# Design review: a minibinder for RPN8/RPN11

The binder covers a patch of helices and loops on the proteasome lid subunit RPN8/RPN11 from Natronocella acetinitrilica. One target helix presents a mix of hydrophobic and charged side chains, while another runs into a loop bearing two tryptophans.

Target sequence: MLFSYNPRMRTVTLRPELREELAGLAVAAYPHEGCGVLLGDGTGDAIAVRAVATCANRADNPRREFLLDPEDYLAAERRAEATGQQVVGIWHSHPEGTAEPSRTDLEMAWGGWSYLIAATRADCMVDLRAWRLNGAGFVEEVIES

Starting binder, 84 residues: QKSSGDDVEELAKKIWDSMSEALRKELKELLRENRGKDPRDVKRAFVRFFEKNGLLDDPKSDRFKKRAFQLMQYFKKMIKKALQ

Predicted complex (target, then binder):
Amino acid sequence: MLFSYNPRMRTVTLRPELREELAGLAVAAYPHEGCGVLLGDGTGDAIAVRAVATCANRADNPRREFLLDPEDYLAAERRAEATGQQVVGIWHSHPEGTAEPSRTDLEMAWGGWSYLIAATRADCMVDLRAWRLNGAGFVEEVIES
Amino acid sequence: QKSSGDDVEELAKKIWDSMSEALRKELKELLRENRGKDPRDVKRAFVRFFEKNGLLDDPKSDRFKKRAFQLMQYFKKMIKKALQ
């Protein structure tokens, strides 16, 4: 199996248990967008997710957008600090959609974080992809177990 | 009930409504210039902007600094609505 790796591609380590946990959280929010934070380690070209946390979605239209609850975000940040970790990214879901970022996702994004997007249906997650802001747009990251 | 999220949204609206149009443009430019940067660096720039312009009652408190990210998210949302 020979692939041409781009050395600039970023990786997100997400153990199978955390992938299954994220899928369950995302599906539980259906038909709303689920959302939350990713806690872990790393910067630059690689991050490792150590925990997934859910935030209540405070968006006005939670079927089509997300806005992380401020107190849930703060609690997750404190949890990371208590364990020597940091917020390394954000996750959210697209009910009946794709695991690709929308224009709104791009406009609201911050550099330095990974954005995991789960495509959900009523009873399952059908896709999960990772993205990072690079200049004016998102570039896809590689999720590794 | 969901008071903490409502409190931040109301604070953001209060601040936004108090800004001159010129100051809103400065905030928009600040957020645009820092779009691709680490959120912690952007948070520091945002706090300095608020301090410089006297936009919060207690901008130096740890609680304000912790809320800065959420305030930025609401301001980005408000700027997006204003462009529509």
């Amino acid at each position: 199996m020979l692939f041409s790796y781009n050395p600039r591609m970023r990786t997100v380590t997400l153990r199978p248990e955390l992938r299954e946990e994220l899928a369950g959280l995302a599906v539980a929010a259906y038909p709303h967008e689920g959302c939350g934070v990713l806690l872990g380690d790393g910067t630059g070209d690689a991050i490792a997710v150590r925990a997934v946390a859910t935030c209540a979605n405070r968006a006005d239209n939670p079927r089509r957008e997300f806005l992380l609850d401020p107190e849930d975000y703060l609690a997750a940040e404190r949890r990371a600090e208590a364990t020597g970790q940091q917020v390394v990214g954000i996750w959210h879901s697209h009910p009946e959609g794709t695991a690709e970022p929308s224009r709104t996702d791009l406009e609201m994004a911050w550099g330095g974080w990974s954005y995991l997007i789960a495509a959900t249906r009523a009873d399952c997650m059908v896709d999960l992809r990772a993205w990072r802001l690079n200049g004016a747009g998102f570039v896809e990251e590689v999720i590794e177990s | 009930q969901k008071s903490s999220g409502d409190d931040v949204e109301e604070l953001a609206k209060k601040i936004w409504d108090s800004m001159s149009e010129a100051l809103r443009k400065e905030l928009k430019e600040l957020l645009r210039e820092n779009r691709g940067k680490d959120p912690r660096d952007v948070k520091r720039a945002f706090v300095r902007f608020f301090e410089k312009n006297g936009l919060l009652d207690d901008p130096k408190s740890d609680r304000f600094k912790k809320r800065a990210f959420q305030l930025m998210q609401y301001f980005k949302k408000m700027i997006k609505k204003a462009l529509q």

Every structure and every effect on binding described here is computed by a predictive model, not measured.

At the start, binder P39, V42, F69, M72, Q73 and K76 surround target W110. Each variant is compared with the parent sequence, the best design at that point.

## K2W and P39E

K2W with P39E leaves predicted binding about the same, and neither is kept. Binder position 2 makes no lasting contact as either residue. In helix 3, binder E39 rests against target W110 and W113 as the proline does, adding a backbone hydrogen bond to target G111. Losses elsewhere, including binder R35's bond to that glycine, may offset this.

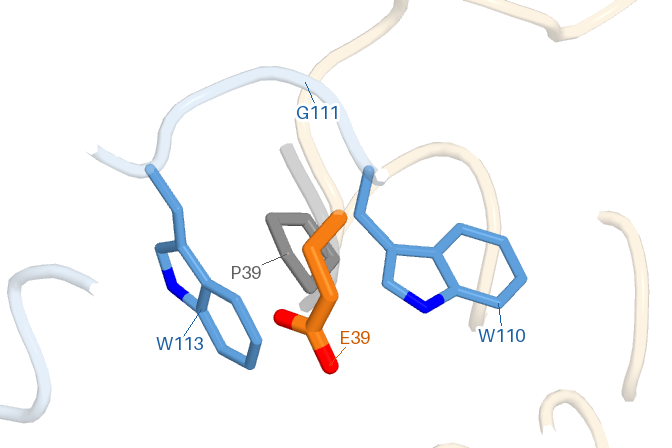
P39E beside target W110, G111 and W113, with the old side chain gray, the new one orange and target residues blue. The close-ups each come from a single predicted structure, whose polar contacts are dashed; the text counts only contacts that most of the models share.

## Y74E and K76M

Y74E and K76M, both in helix 4, bring a predicted loss and are dropped. In the parent sequence, Y74 lies against target L67, and K76 hydrogen-bonds to the backbone of target E107, M108 and A109. The variant cannot be placed reliably, so its contacts are unknown. Chemistry suggests two possible costs: glutamate is a poor partner for leucine, and methionine cannot donate those bonds.

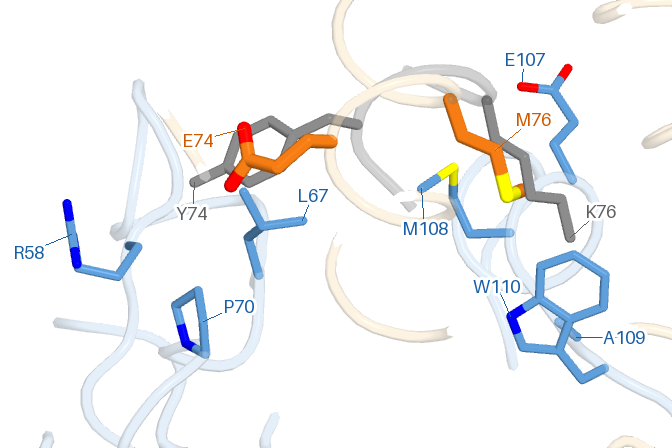
Y74E and K76M with target residues including L67, E107, M108 and A109.

## K66E and K80M

K66E with K80M gives a predicted gain and becomes the parent sequence. Both sit in helix 4. Where binder K66 only grazes target L74, glutamate packs against it and forms a salt bridge with target R78. Binder M80 trades a hydrogen bond to target T104 for packing against target E107. The new charge pair plausibly helps, but the two effects are not separated.

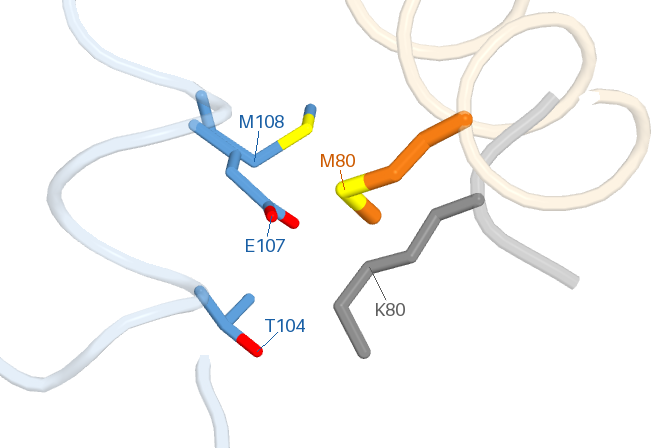
K80M near target T104, E107 and M108.

## R67L and K76I

Combining R67L and K76I produces a predicted loss, so the parent sequence stands. Binder position 67 swaps a salt bridge with target E71 for contact with target L74. Binder I76 still touches target M108 and W110 but loses the lysine's hydrogen bonds to the target backbone. Either substitution could be responsible.

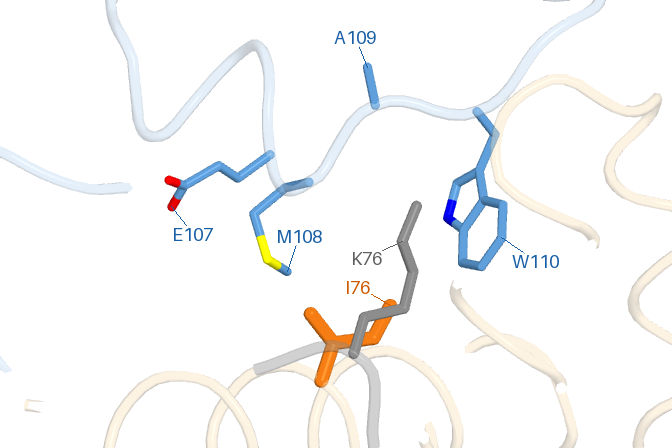
K76I beside target E107, M108, A109 and W110.

## R35Q and K77V

R35Q and K77V yield a predicted gain, and both carry forward. In helix 2, binder Q35 keeps the arginine's contacts with target L106, G111 and L133, while bonding to the backbone of target A109 in place of G135. The shorter amide may fit this loop better. Binder V77 meets target M108 just as the lysine does, and its share of the gain is unknown.

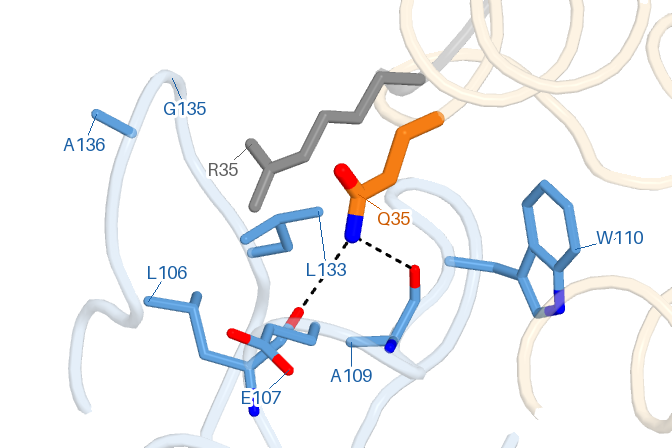
R35Q among target residues including L106, A109, L133 and G135.

## Q70M

On its own, Q70M gives a predicted gain and joins the parent sequence. This helix 4 position gives up a hydrogen bond to the backbone of target P70, but now packs against target L68 as well as P70 and Y73. A flexible, nonpolar side chain appears to suit this hydrophobic patch. Binder L31 also gains contact with target W110, and binder Q73 forms hydrogen bonds to target W110 and the M108 backbone.

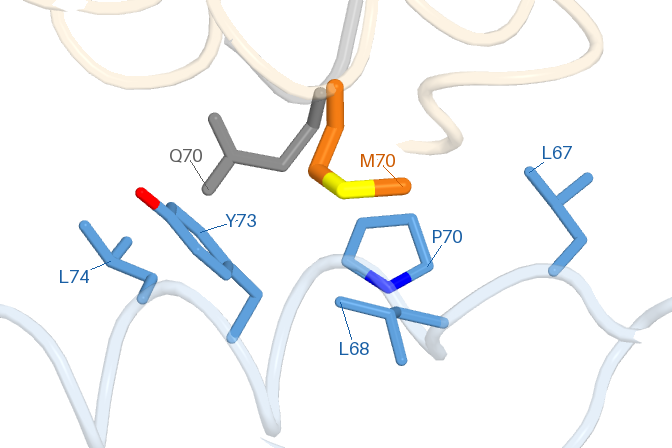
Q70M with target L67, L68, P70, Y73 and L74.

## L31A and M80W

With L31A and M80W, the predicted loss is large, and both are discarded. Alanine at binder position 31, in helix 2, scarcely reaches target W110, and binder P39 also loses contact with that ring. Binder W80 keeps target E107 but exchanges M108 for R103. Thinner packing around the target tryptophan is one likely cost, though the added bulk at position 80 may matter too.

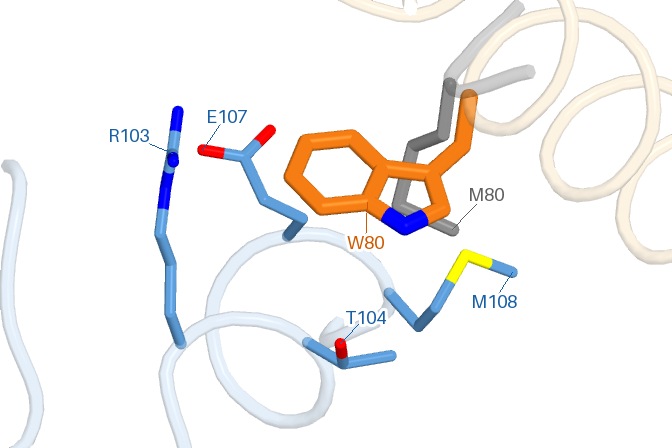
M80W near target R103, T104, E107 and M108.

## R40Y and K43E

The helix 3 pair R40Y and K43E leads to a predicted loss and is set aside. Binder R40's hydrogen bond to target Q86 disappears, and the tyrosine merely brushes target E77. Binder K43's salt bridge with E77 goes too. This acidic, polar edge seems to prefer basic partners.

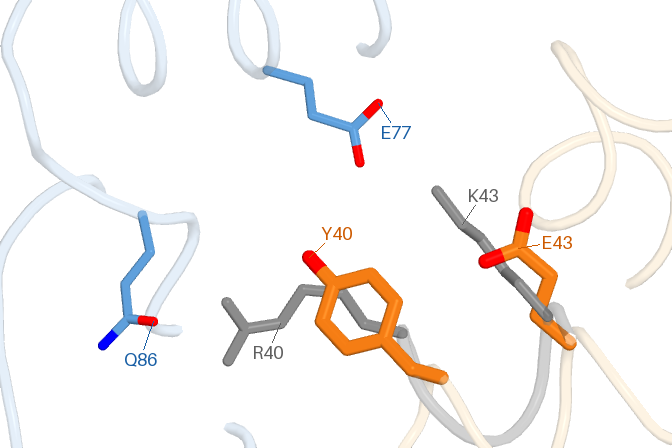
R40Y and K43E with target E77 and Q86.

## S3Y and D41E

After S3Y and D41E, predicted binding is essentially unchanged, and the parent sequence stays. In helix 1, binder Y3 reaches target E71, a contact the serine lacks, without evident benefit. Binder position 41 has no stable target partner with either acid.

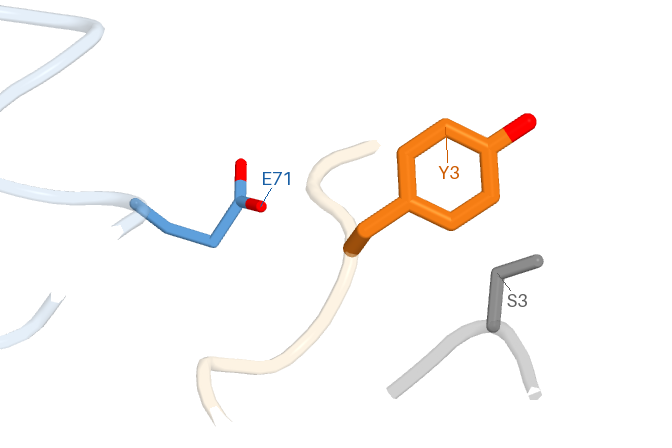
S3Y beside target E71, with the old binder laid onto the new pose.

## E66A and R67E

E66A with R67E results in a predicted loss, and neither is retained. Two salt bridges vanish: binder E66 to target R78, and binder R67 to target E71. Both replacements only skim target L74, and binder Q73 shifts its hydrogen bonding from target M108 and W110 to the L68 backbone. Lost charge pairing may contribute, though neither bridge is tested alone.

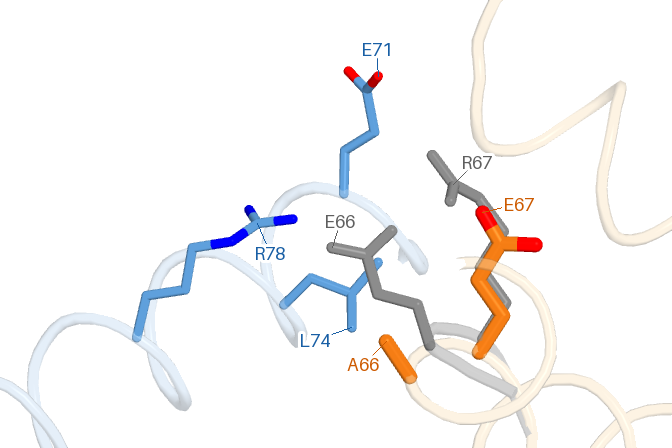
E66A and R67E with target E71, L74 and R78.

## K76W and V77L

K76W and V77L together cause a large predicted loss and are rejected. Binder W76 keeps a bond to the target E107 backbone but loses the lysine's contacts with target A109 and W110. Binder L77 hardly meets target M108, and binder Q73 and M80 lose their packing there as well. The larger side chains may hold helix 4 away from this surface.

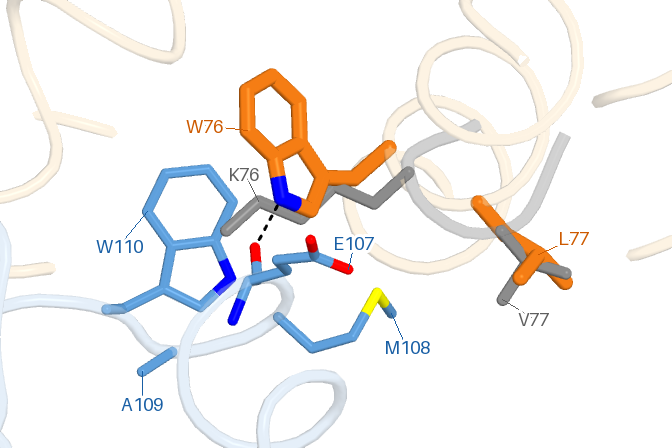
K76W and V77L beside target E107, M108, A109 and W110.

## K60E

K60E makes no appreciable difference to the prediction and is not adopted. Neither charge engages the target from this part of binder helix 4.

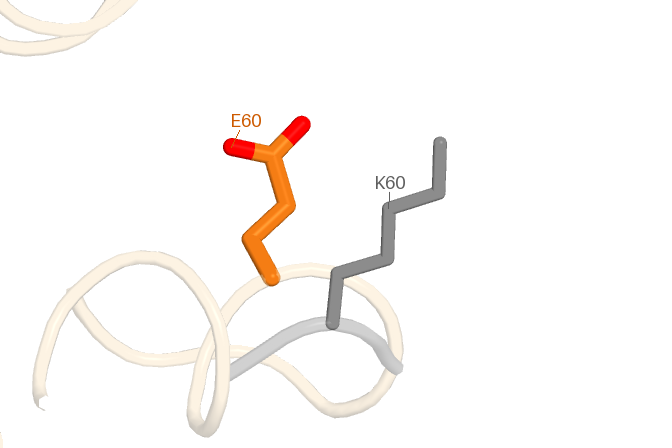
K60E, with no target residue close enough to draw.

## R48K and D58E

R48K with D58E is predicted to be neutral, leaving the parent sequence in place. Both substitutions preserve charge, in binder helix 3 and the following loop, and neither site holds a target contact before or after.

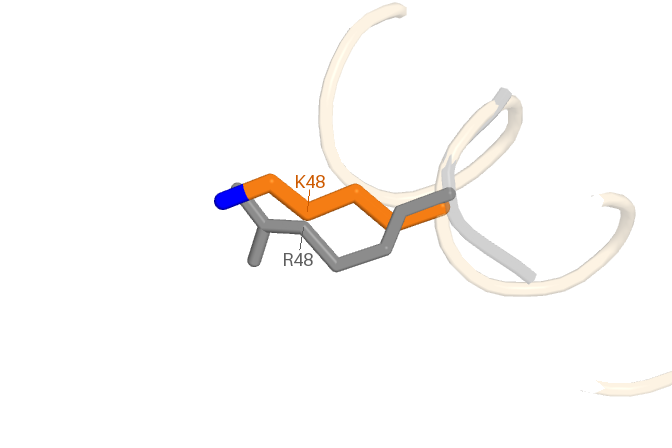
R48K, with no target residue within drawing range.

## S18E and R67N

From S18E and R67N comes a predicted gain, and both are kept. Binder position 18, in helix 1, stays off the interface, while N67 gives up the salt bridge to target E71 and only grazes target L74. These local contacts do not explain the result. The benefit may be indirect, since binder S4 now hydrogen-bonds to target E71 and binder D6 pairs with target R58.

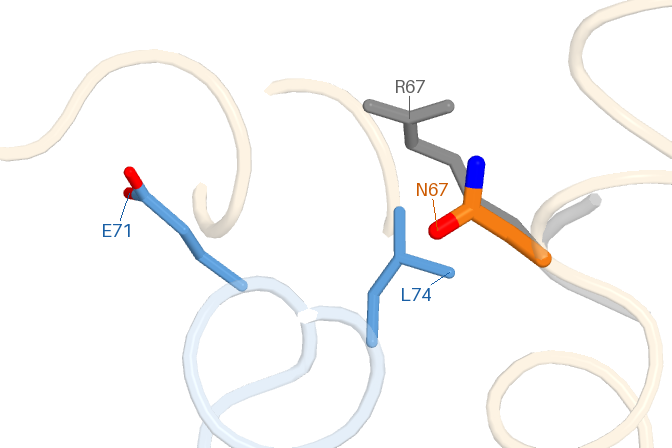
R67N near target E71 and L74.

## D58E and L71I

D58E paired with L71I shows neither a predicted gain nor a loss and is not carried forward. These conservative substitutions, in a binder loop and helix 4, neither make nor remove a persistent target contact.

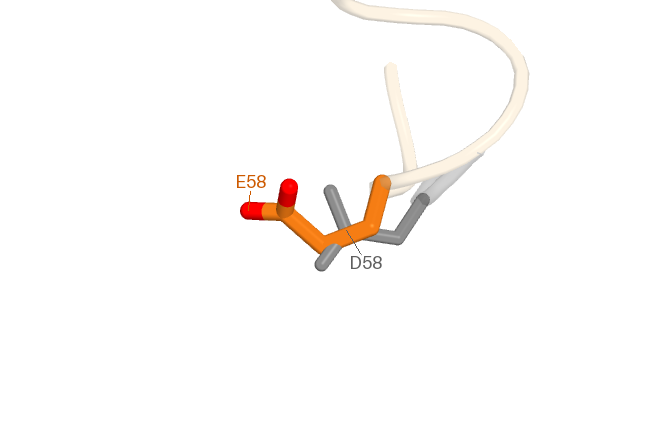
D58E, with no target residue near enough to show.

## V42Y

V42Y alone incurs a predicted loss, so valine stays. Both side chains pack against target W110 from binder helix 3. Binder K76 gains a hydrogen bond to the target M108 backbone, while binder S4 loses its bond to target E71. The contacts give no clear cause, though tyrosine may be too bulky here.

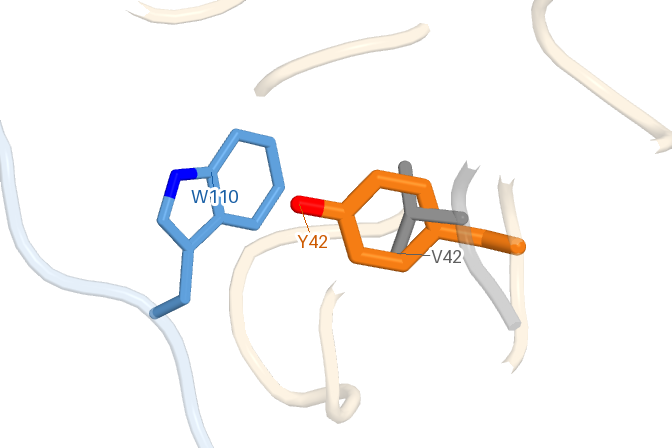
V42Y against target W110.

## The resulting design

The best design carries S18E, R35Q, K66E, R67N, Q70M, K77V and K80M. It shows a large predicted gain over the start, with a confidently modelled interface.

Final sequence: QKSSGDDVEELAKKIWDEMSEALRKELKELLRENQGKDPRDVKRAFVRFFEKNGLLDDPKSDRFKENAFMLMQYFKVMIMKALQ

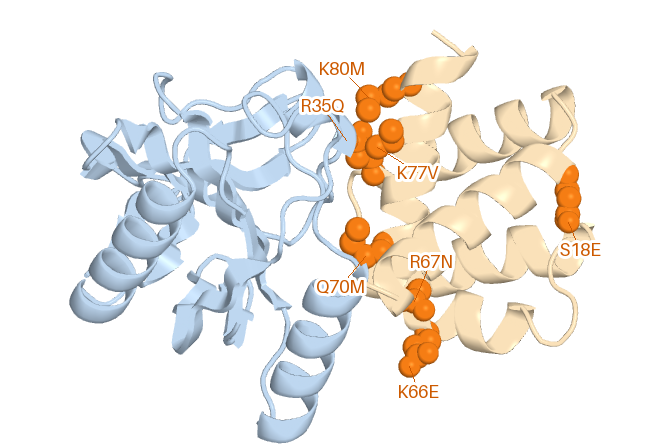
The final complex, with the target pale blue, the binder pale orange and side chains that differ from the start as orange spheres.

## What this target wants from a binder

The predictions favor enclosing target W110 with nonpolar side chains, here binder L31, V42, F69 and M72, while binder Q35, Q73 and K76 offer hydrogen bonds to the nearby target backbone. Methionine at binder position 70, against target L68, P70 and Y73, is the only gain isolated by a single substitution. Binder Y74 covers target L67, and the modestly sized V77 and M80 cover target M108.

Around this core, the favored design pairs binder E66, K43, D6 and K81 with target R78, E77, R58 and D60 respectively, and binder R40 with target Q86. The salt bridge from binder position 67 is dispensable.

The predictions disfavor tyrosine at binder position 42. On the weaker evidence of paired substitutions, they also argue against replacing K76 with a hydrophobic residue, shrinking L31, making Y74 acidic, enlarging V77 or M80, and removing the charges at positions 40, 43 and 66.